# Tuning a minibinder against a bacterial ACT domain protein

The target is a bacterial ACT domain-containing protein, or possibly one domain of it.

Target sequence: MAVRKPAHALLLVHVTDRLKKAPSVQKSLSNFGDAIRTRLGLHEIGEGYSSPEGVLVLDIAGEARAKELKQALDRIEGIESKLVVFRH

The site is a β-sheet with an exposed edge strand. A 92-residue minibinder lays its first strand along that edge and rests its third helix on the sheet's face.

Starting binder: SEEELEEAIRRLARALYALLEKGIEIELQFRNEDEDGKSYEWETARFKPGDSLSEVIRKIAELARKVRNYDYEELEEILEGLVEALIELMKQ

All structures here are modelled, and every binding outcome is a prediction drawn from them rather than a measurement. Each variant is built on the best design so far, called the baseline, and compared with it. Residues belong to the binder unless marked as the target's.

## L19V and A85L

Together, L19V and A85L reduce predicted binding. In helix 1, the shorter valine nearly loses touch with target L42. In helix 3, leucine extends the reach of position 85 from target L10 to V57 and V84, but E88 loses its salt bridge to target K82 and L89 leaves target V55. The added bulk may displace the end of the helix.

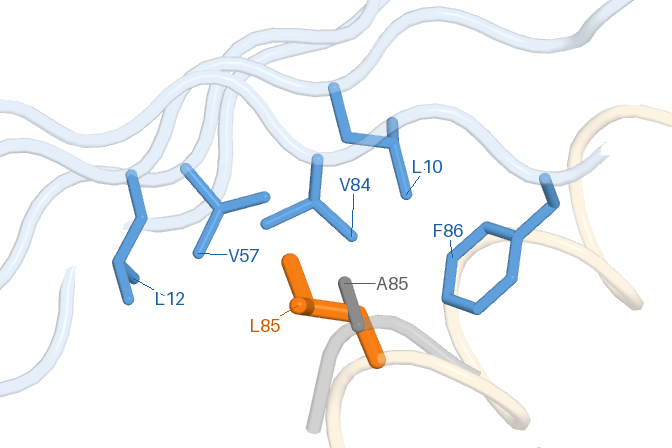
A85L near target L10, V57 and V84, with the old side chain gray, the new one orange and target residues blue. In every panel, a dashed line is a polar contact in that particular model; the discussion ignores those that don't recur across predictions.

## F30V and G81R

The model says F30V with G81R strengthens the interface. Valine, well suited to a β-strand, keeps the phenylalanine's contact with target T38. In helix 3, G81 only grazed the sheet, whereas arginine hydrogen-bonds to target H8 and forms a salt bridge with target D59, despite the like charge of target R37 nearby. Replacing glycine may also steady the helix. Either mutation could be responsible, and both enter the baseline.

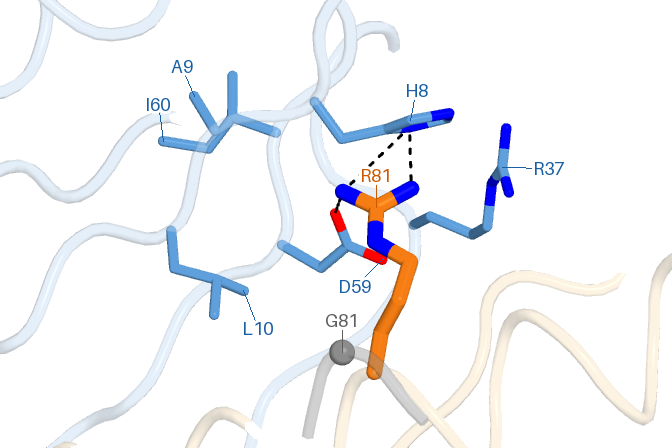
G81R beside target H8, R37 and D59.

## L28F and P49E

The affinity of the L28F/P49E variant is estimated to be far below the baseline's. On strand 1, phenylalanine keeps the leucine's contact with target L40 and adds T38, but L82 loses its hold on target L40, which suggests crowding. The loop proline rested against target I45, while glutamate finds no lasting partner.

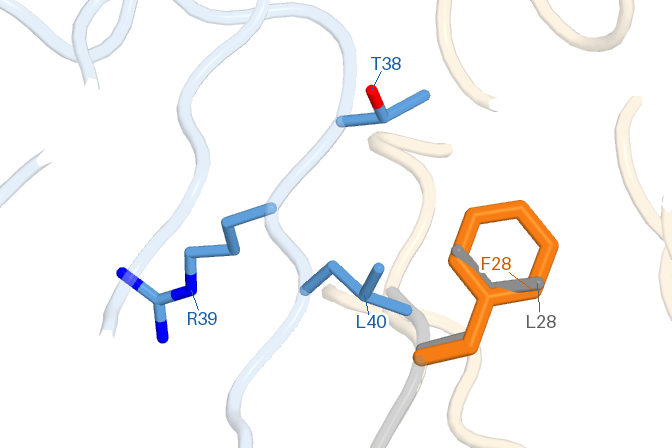
L28F beside target T38, R39 and L40.

## E88R and L89W

With E88R and L89W, the predicted interaction suffers badly. Near the end of helix 3, position 88 trades target V84 for F86, and tryptophan meets the same target L42 and V55 as leucine did. R81 exchanges its salt bridge to target D59 for a hydrogen bond to target H88. The larger side chains may disturb the seating of the helix.

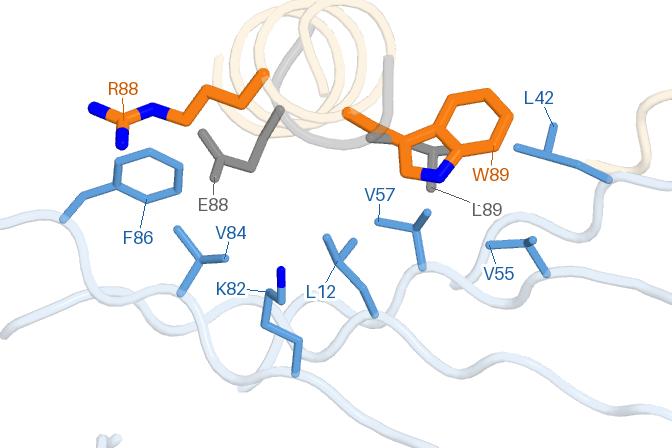
E88R and L89W near target L42, V55, V84 and F86.

## V30T and R31L

Against the baseline, V30T with R31L computes as strongly negative for binding. Threonine adds hydrogen bonds to target T38 and the backbone of target R37. Leucine keeps the strand pairing with target R37 but cannot supply the arginine's hydrogen bonds to the backbone of target G33 and D34. The binder shifts, and Q29 loses its side-chain grip on target R39. R31 may be anchoring this end of the strand.

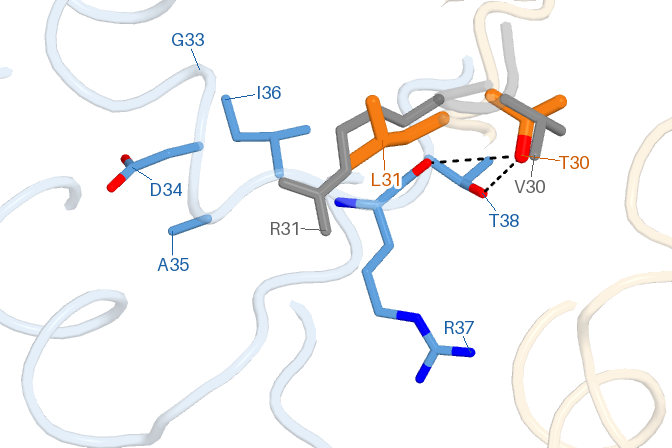
V30T and R31L beside target G33, D34, R37 and T38.

## E25Y and Y70K

In essence, E25Y and Y70K boost predicted binding. On strand 1, tyrosine keeps the glutamate's backbone pairing with target H43 and its contacts with target H43 and I45, which a ring may cover better. Neighbouring I24 gains target E44. In a loop, Y70 only brushed target R37, and lysine makes no persistent contact. The credit cannot be divided, and both mutations join the baseline.

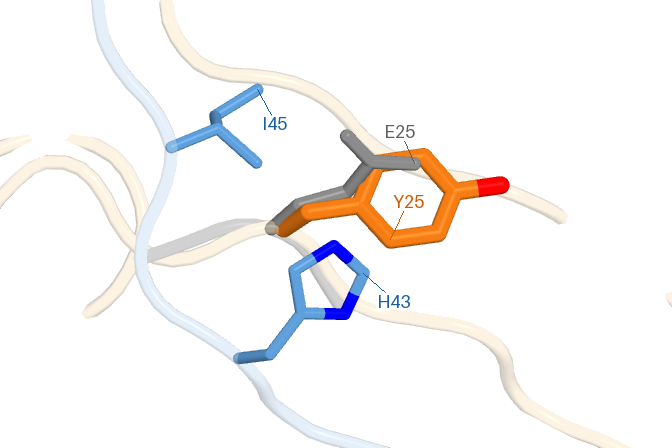
E25Y beside target H43 and I45.

## E43L and E76A

Modelling indicates that E43L with E76A greatly weakens the interface, and no reliable bound arrangement emerges. Neither glutamate, in strand 2 and helix 3 respectively, touched the target consistently, so contacts do not explain the result. An effect on the binder's fold or overall charge is possible.

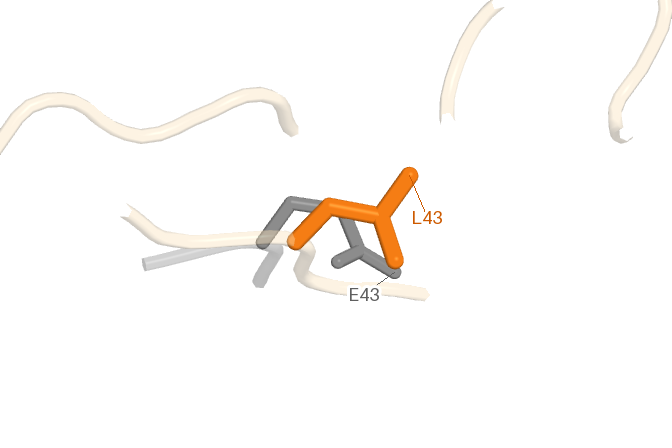
E43L, with the variant laid onto the earlier design's pose and no target residue near enough to draw.

## I78D and R81V

The I78D/R81V variant has a lower estimated affinity than the baseline. In helix 3, I78 lightly touched target T38, whereas aspartate sits near the like charge of target D59. Valine at 81 contacts target H8 and L10 but gives up the salt bridge. Target D59 thus loses a positive partner and gains a negative neighbour, a plausible penalty. G23 and P49 also lose target I45.

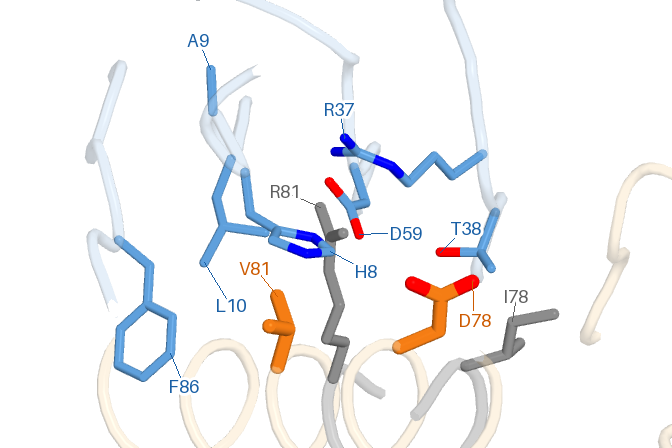
I78D and R81V near target H8, L10, T38 and D59.

## R11A and E76A

The modelled interaction suffers severely under R11A and E76A, leaving the binder's placement uncertain. Like E76, R11 in helix 1 had no regular contact with the target, so the interface offers no explanation. Suspicion falls on E76A, which is shared with the E43L variant, but it is never tested alone.

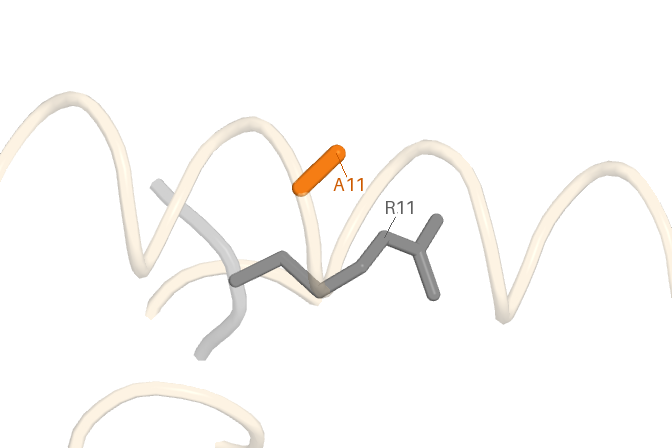
R11A, with the variant overlaid on the earlier design's pose and no target residue within drawing range.

## L28Y and E84W

The computed outcome of L28Y with E84W is negative for binding. Like phenylalanine before it, tyrosine at 28 reaches target T38 as well as L40. In helix 3, tryptophan spreads over target L10, V84 and F86, where glutamate touched only F86. However, the terminal Q92 loses target L12 and its hydrogen bond to target K82, so the bulk may be lifting the helix tip.

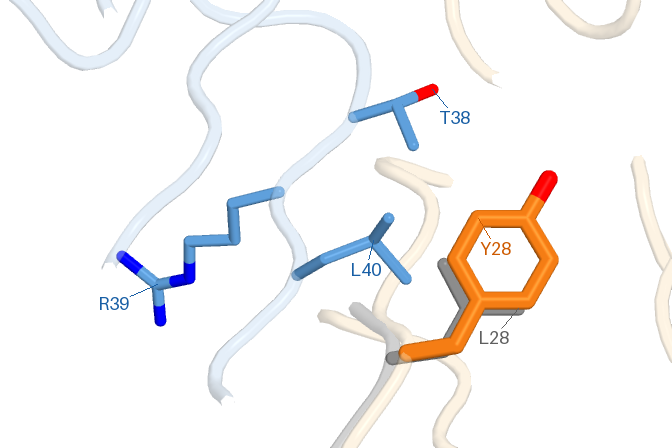
L28Y beside target T38, R39 and L40.

## Y25W and E84W

Y25W and E84W sharply reduce predicted binding. Tryptophan at 25 retains the backbone pairing and touches target I45, but loses the tyrosine's packing against target H43. G23 and P49 both let go of target I45, suggesting that the larger ring unsettles this end of the strand. This time W84 scarcely reaches target F86, which glutamate did contact.

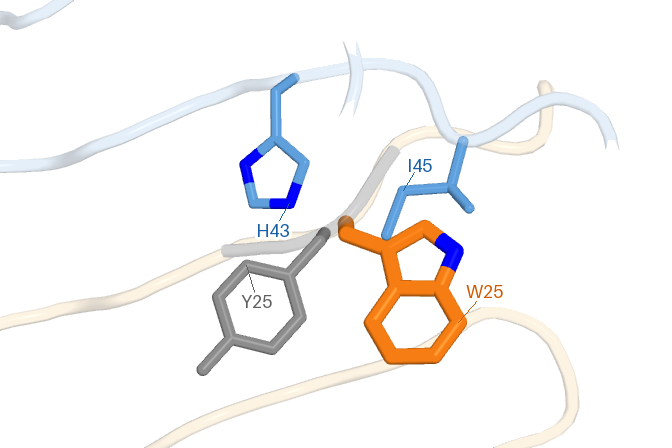
Y25W beside target H43 and I45.

## Y25Q and R81V

According to the model, Y25Q with R81V leaves the interface about as strong as before, and the baseline stands. Glutamine reproduces the tyrosine's contacts with target H43 and I45, so a ring seems unnecessary. Valine touches target H8 and D59 without a salt bridge. It also removes a positive charge near target R37, which now pairs with E77, perhaps in compensation. This result points to I78D as the likelier liability in the earlier R81V variant.

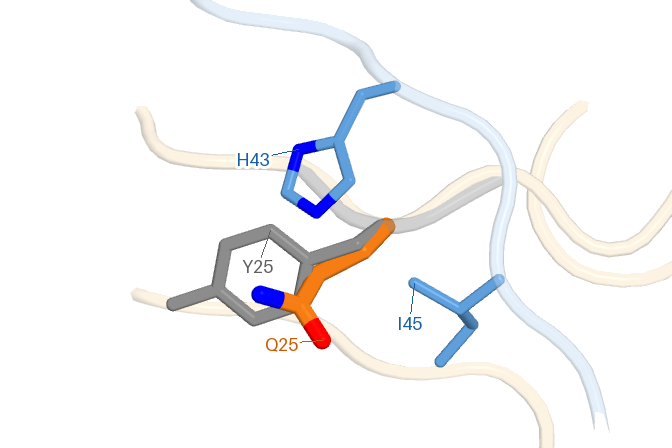
Y25Q beside target H43 and I45.

## R81I and A85L

Estimated affinity for the R81I/A85L variant falls well below the baseline's. Isoleucine contacts target H8 and L10 in place of the salt bridge, and leucine reaches beyond target L10 to L12 and V57. L82 loses target L40, and L89 loses target V55, as it did in the first A85L variant. The repetition suggests that alanine lets the helix lie close to the sheet.

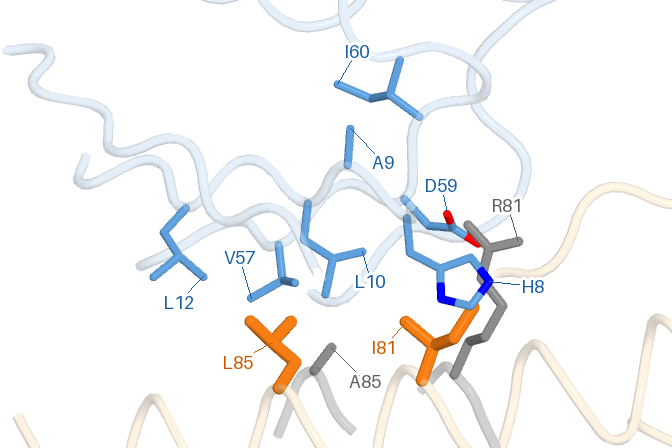
R81I and A85L near target H8, L10, L12 and V57.

## V30A and R31E

The predicted interaction suffers greatly with V30A and R31E. Alanine only skims target T38, which valine touched firmly. Glutamate gains a salt bridge with target R37 but loses the hydrogen bonds to the backbone of target G33 and D34. Both replacements of R31 forfeit these bonds, which supports an anchoring role, although position 30 changes in each case.

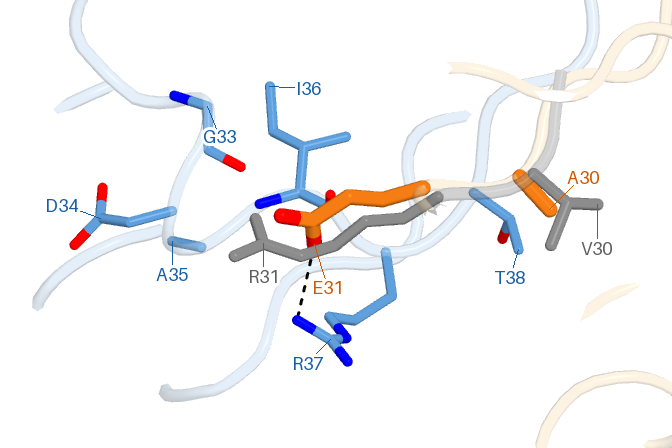
V30A and R31E beside target G33, D34, R37 and T38.

## I24L and Q29E

Relative to the baseline, I24L with Q29E computes as very unfavorable for binding. On strand 1, isoleucine touched target L42, H43 and E44, while leucine retains only E44. Glutamate at 29 turns the glutamine's hydrogen bond to target R39 into a salt bridge. That pairing looks attractive, but exposed salt bridges often contribute little, and the lost packing may matter more.

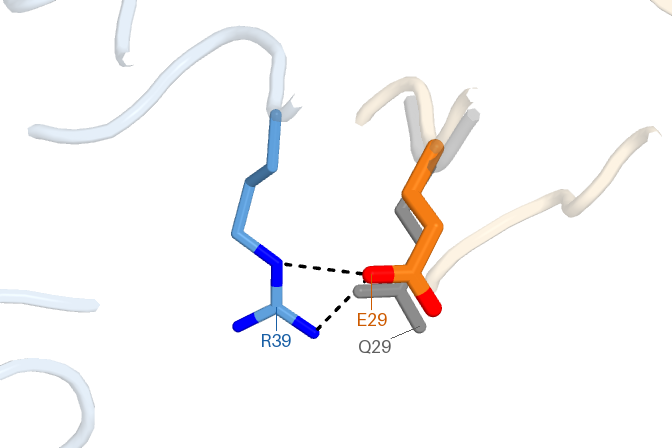
Q29E beside target R39.

## P49M and E88D

The net effect of P49M and E88D is a large drop in predicted binding. Methionine, though hydrophobic, does not maintain the proline's contact with target I45. Aspartate is one carbon shorter than glutamate and no longer reaches target L10 and V84, implying that length matters at 88 even with the charge unchanged. V30 and L82 also lose target T38 and L40, respectively.

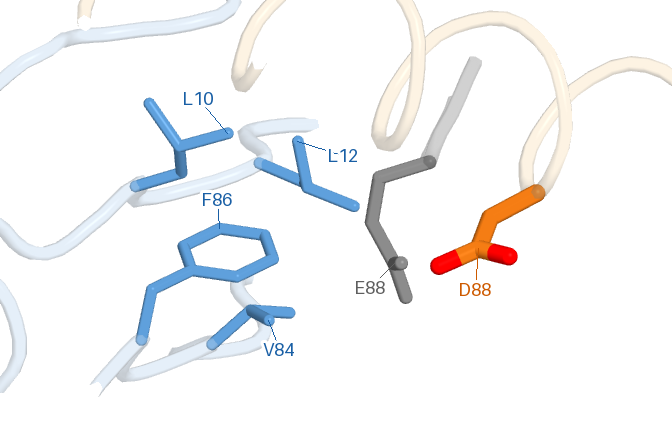
E88D near target L10, L12, V84 and F86.

## I24T and P49Q

The model has I24T with P49Q weakening the interface. Threonine is branched like isoleucine but smaller and polar, and it keeps target L42 while losing H43 and E44. Glutamine makes only glancing contact with target I45. No substitute tried at 49 matches the proline's contact, perhaps because its rigid ring holds the loop in position.

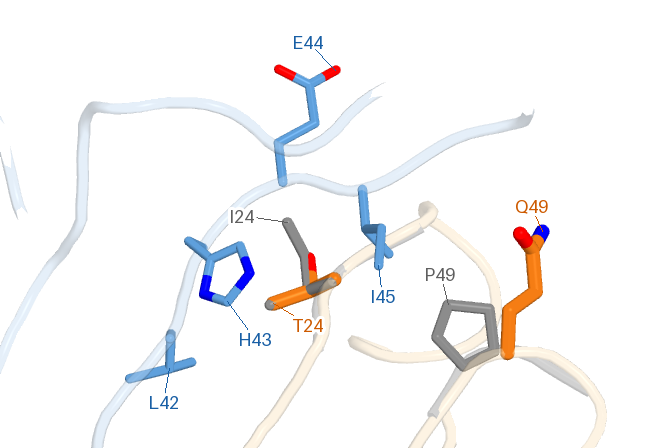
I24T and P49Q near target L42, H43, E44 and I45.

## Y25Q and R81A

The affinity of the Y25Q/R81A variant is estimated to be close to that of the baseline, which is retained. Glutamine again preserves the contacts with target H43 and I45. Alanine still touches target H8, and E77 again pairs with target R37. The salt bridge to target D59 therefore appears dispensable, at least alongside Q25.

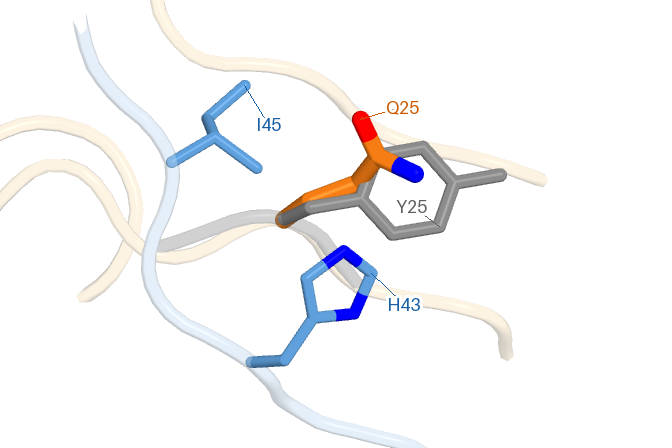
Y25Q next to target H43 and I45.

## What the predictions favor

The best design carries E25Y, F30V, Y70K and G81R. It is predicted to bind far better than the starting binder, and its interface is modelled with confidence.

Final binder: SEEELEEAIRRLARALYALLEKGIYIELQVRNEDEDGKSYEWETARFKPGDSLSEVIRKIAELARKVRNKDYEELEEILERLVEALIELMKQ

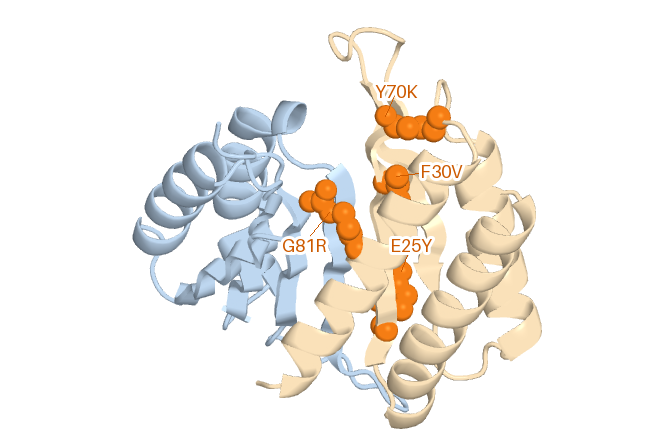
The final complex, with the target pale blue, the binder pale orange and side chains that differ from the start shown as orange spheres.

Because mutations come in pairs, preferences at single positions are inferences. The predictions favor an intact strand pairing, with the backbone of binder positions 23, 25, 27, 29 and 31 bonded to target I45, H43, G41, R39 and R37. Along this strand, they favor isoleucine at 24, tyrosine or glutamine at 25, leucine at 28 against target L40, glutamine at 29 and valine at 30 against target T38. Arginine at 31 reaches the backbone of target G33 and D34, and proline at 49 covers target I45.

On the sheet's face, they favor a closely seated helix: alanine at 85 over target L10, leucines at 82, 86 and 89 against target L40 and V55, and glutamates at 84 and 88 along target F86 and V84. Position 81, beside target H8, accepts arginine, or valine or alanine in the company of Q25.

The predictions argue against aromatic rings at 28, tryptophan at 25, 84 or 89, leucine at 85, and a negative charge at 78 near target D59. They also advise caution in removing charged residues away from the interface, particularly E76. Extra bulk or a new salt bridge does not appear to repay the loss of close packing and backbone hydrogen bonds.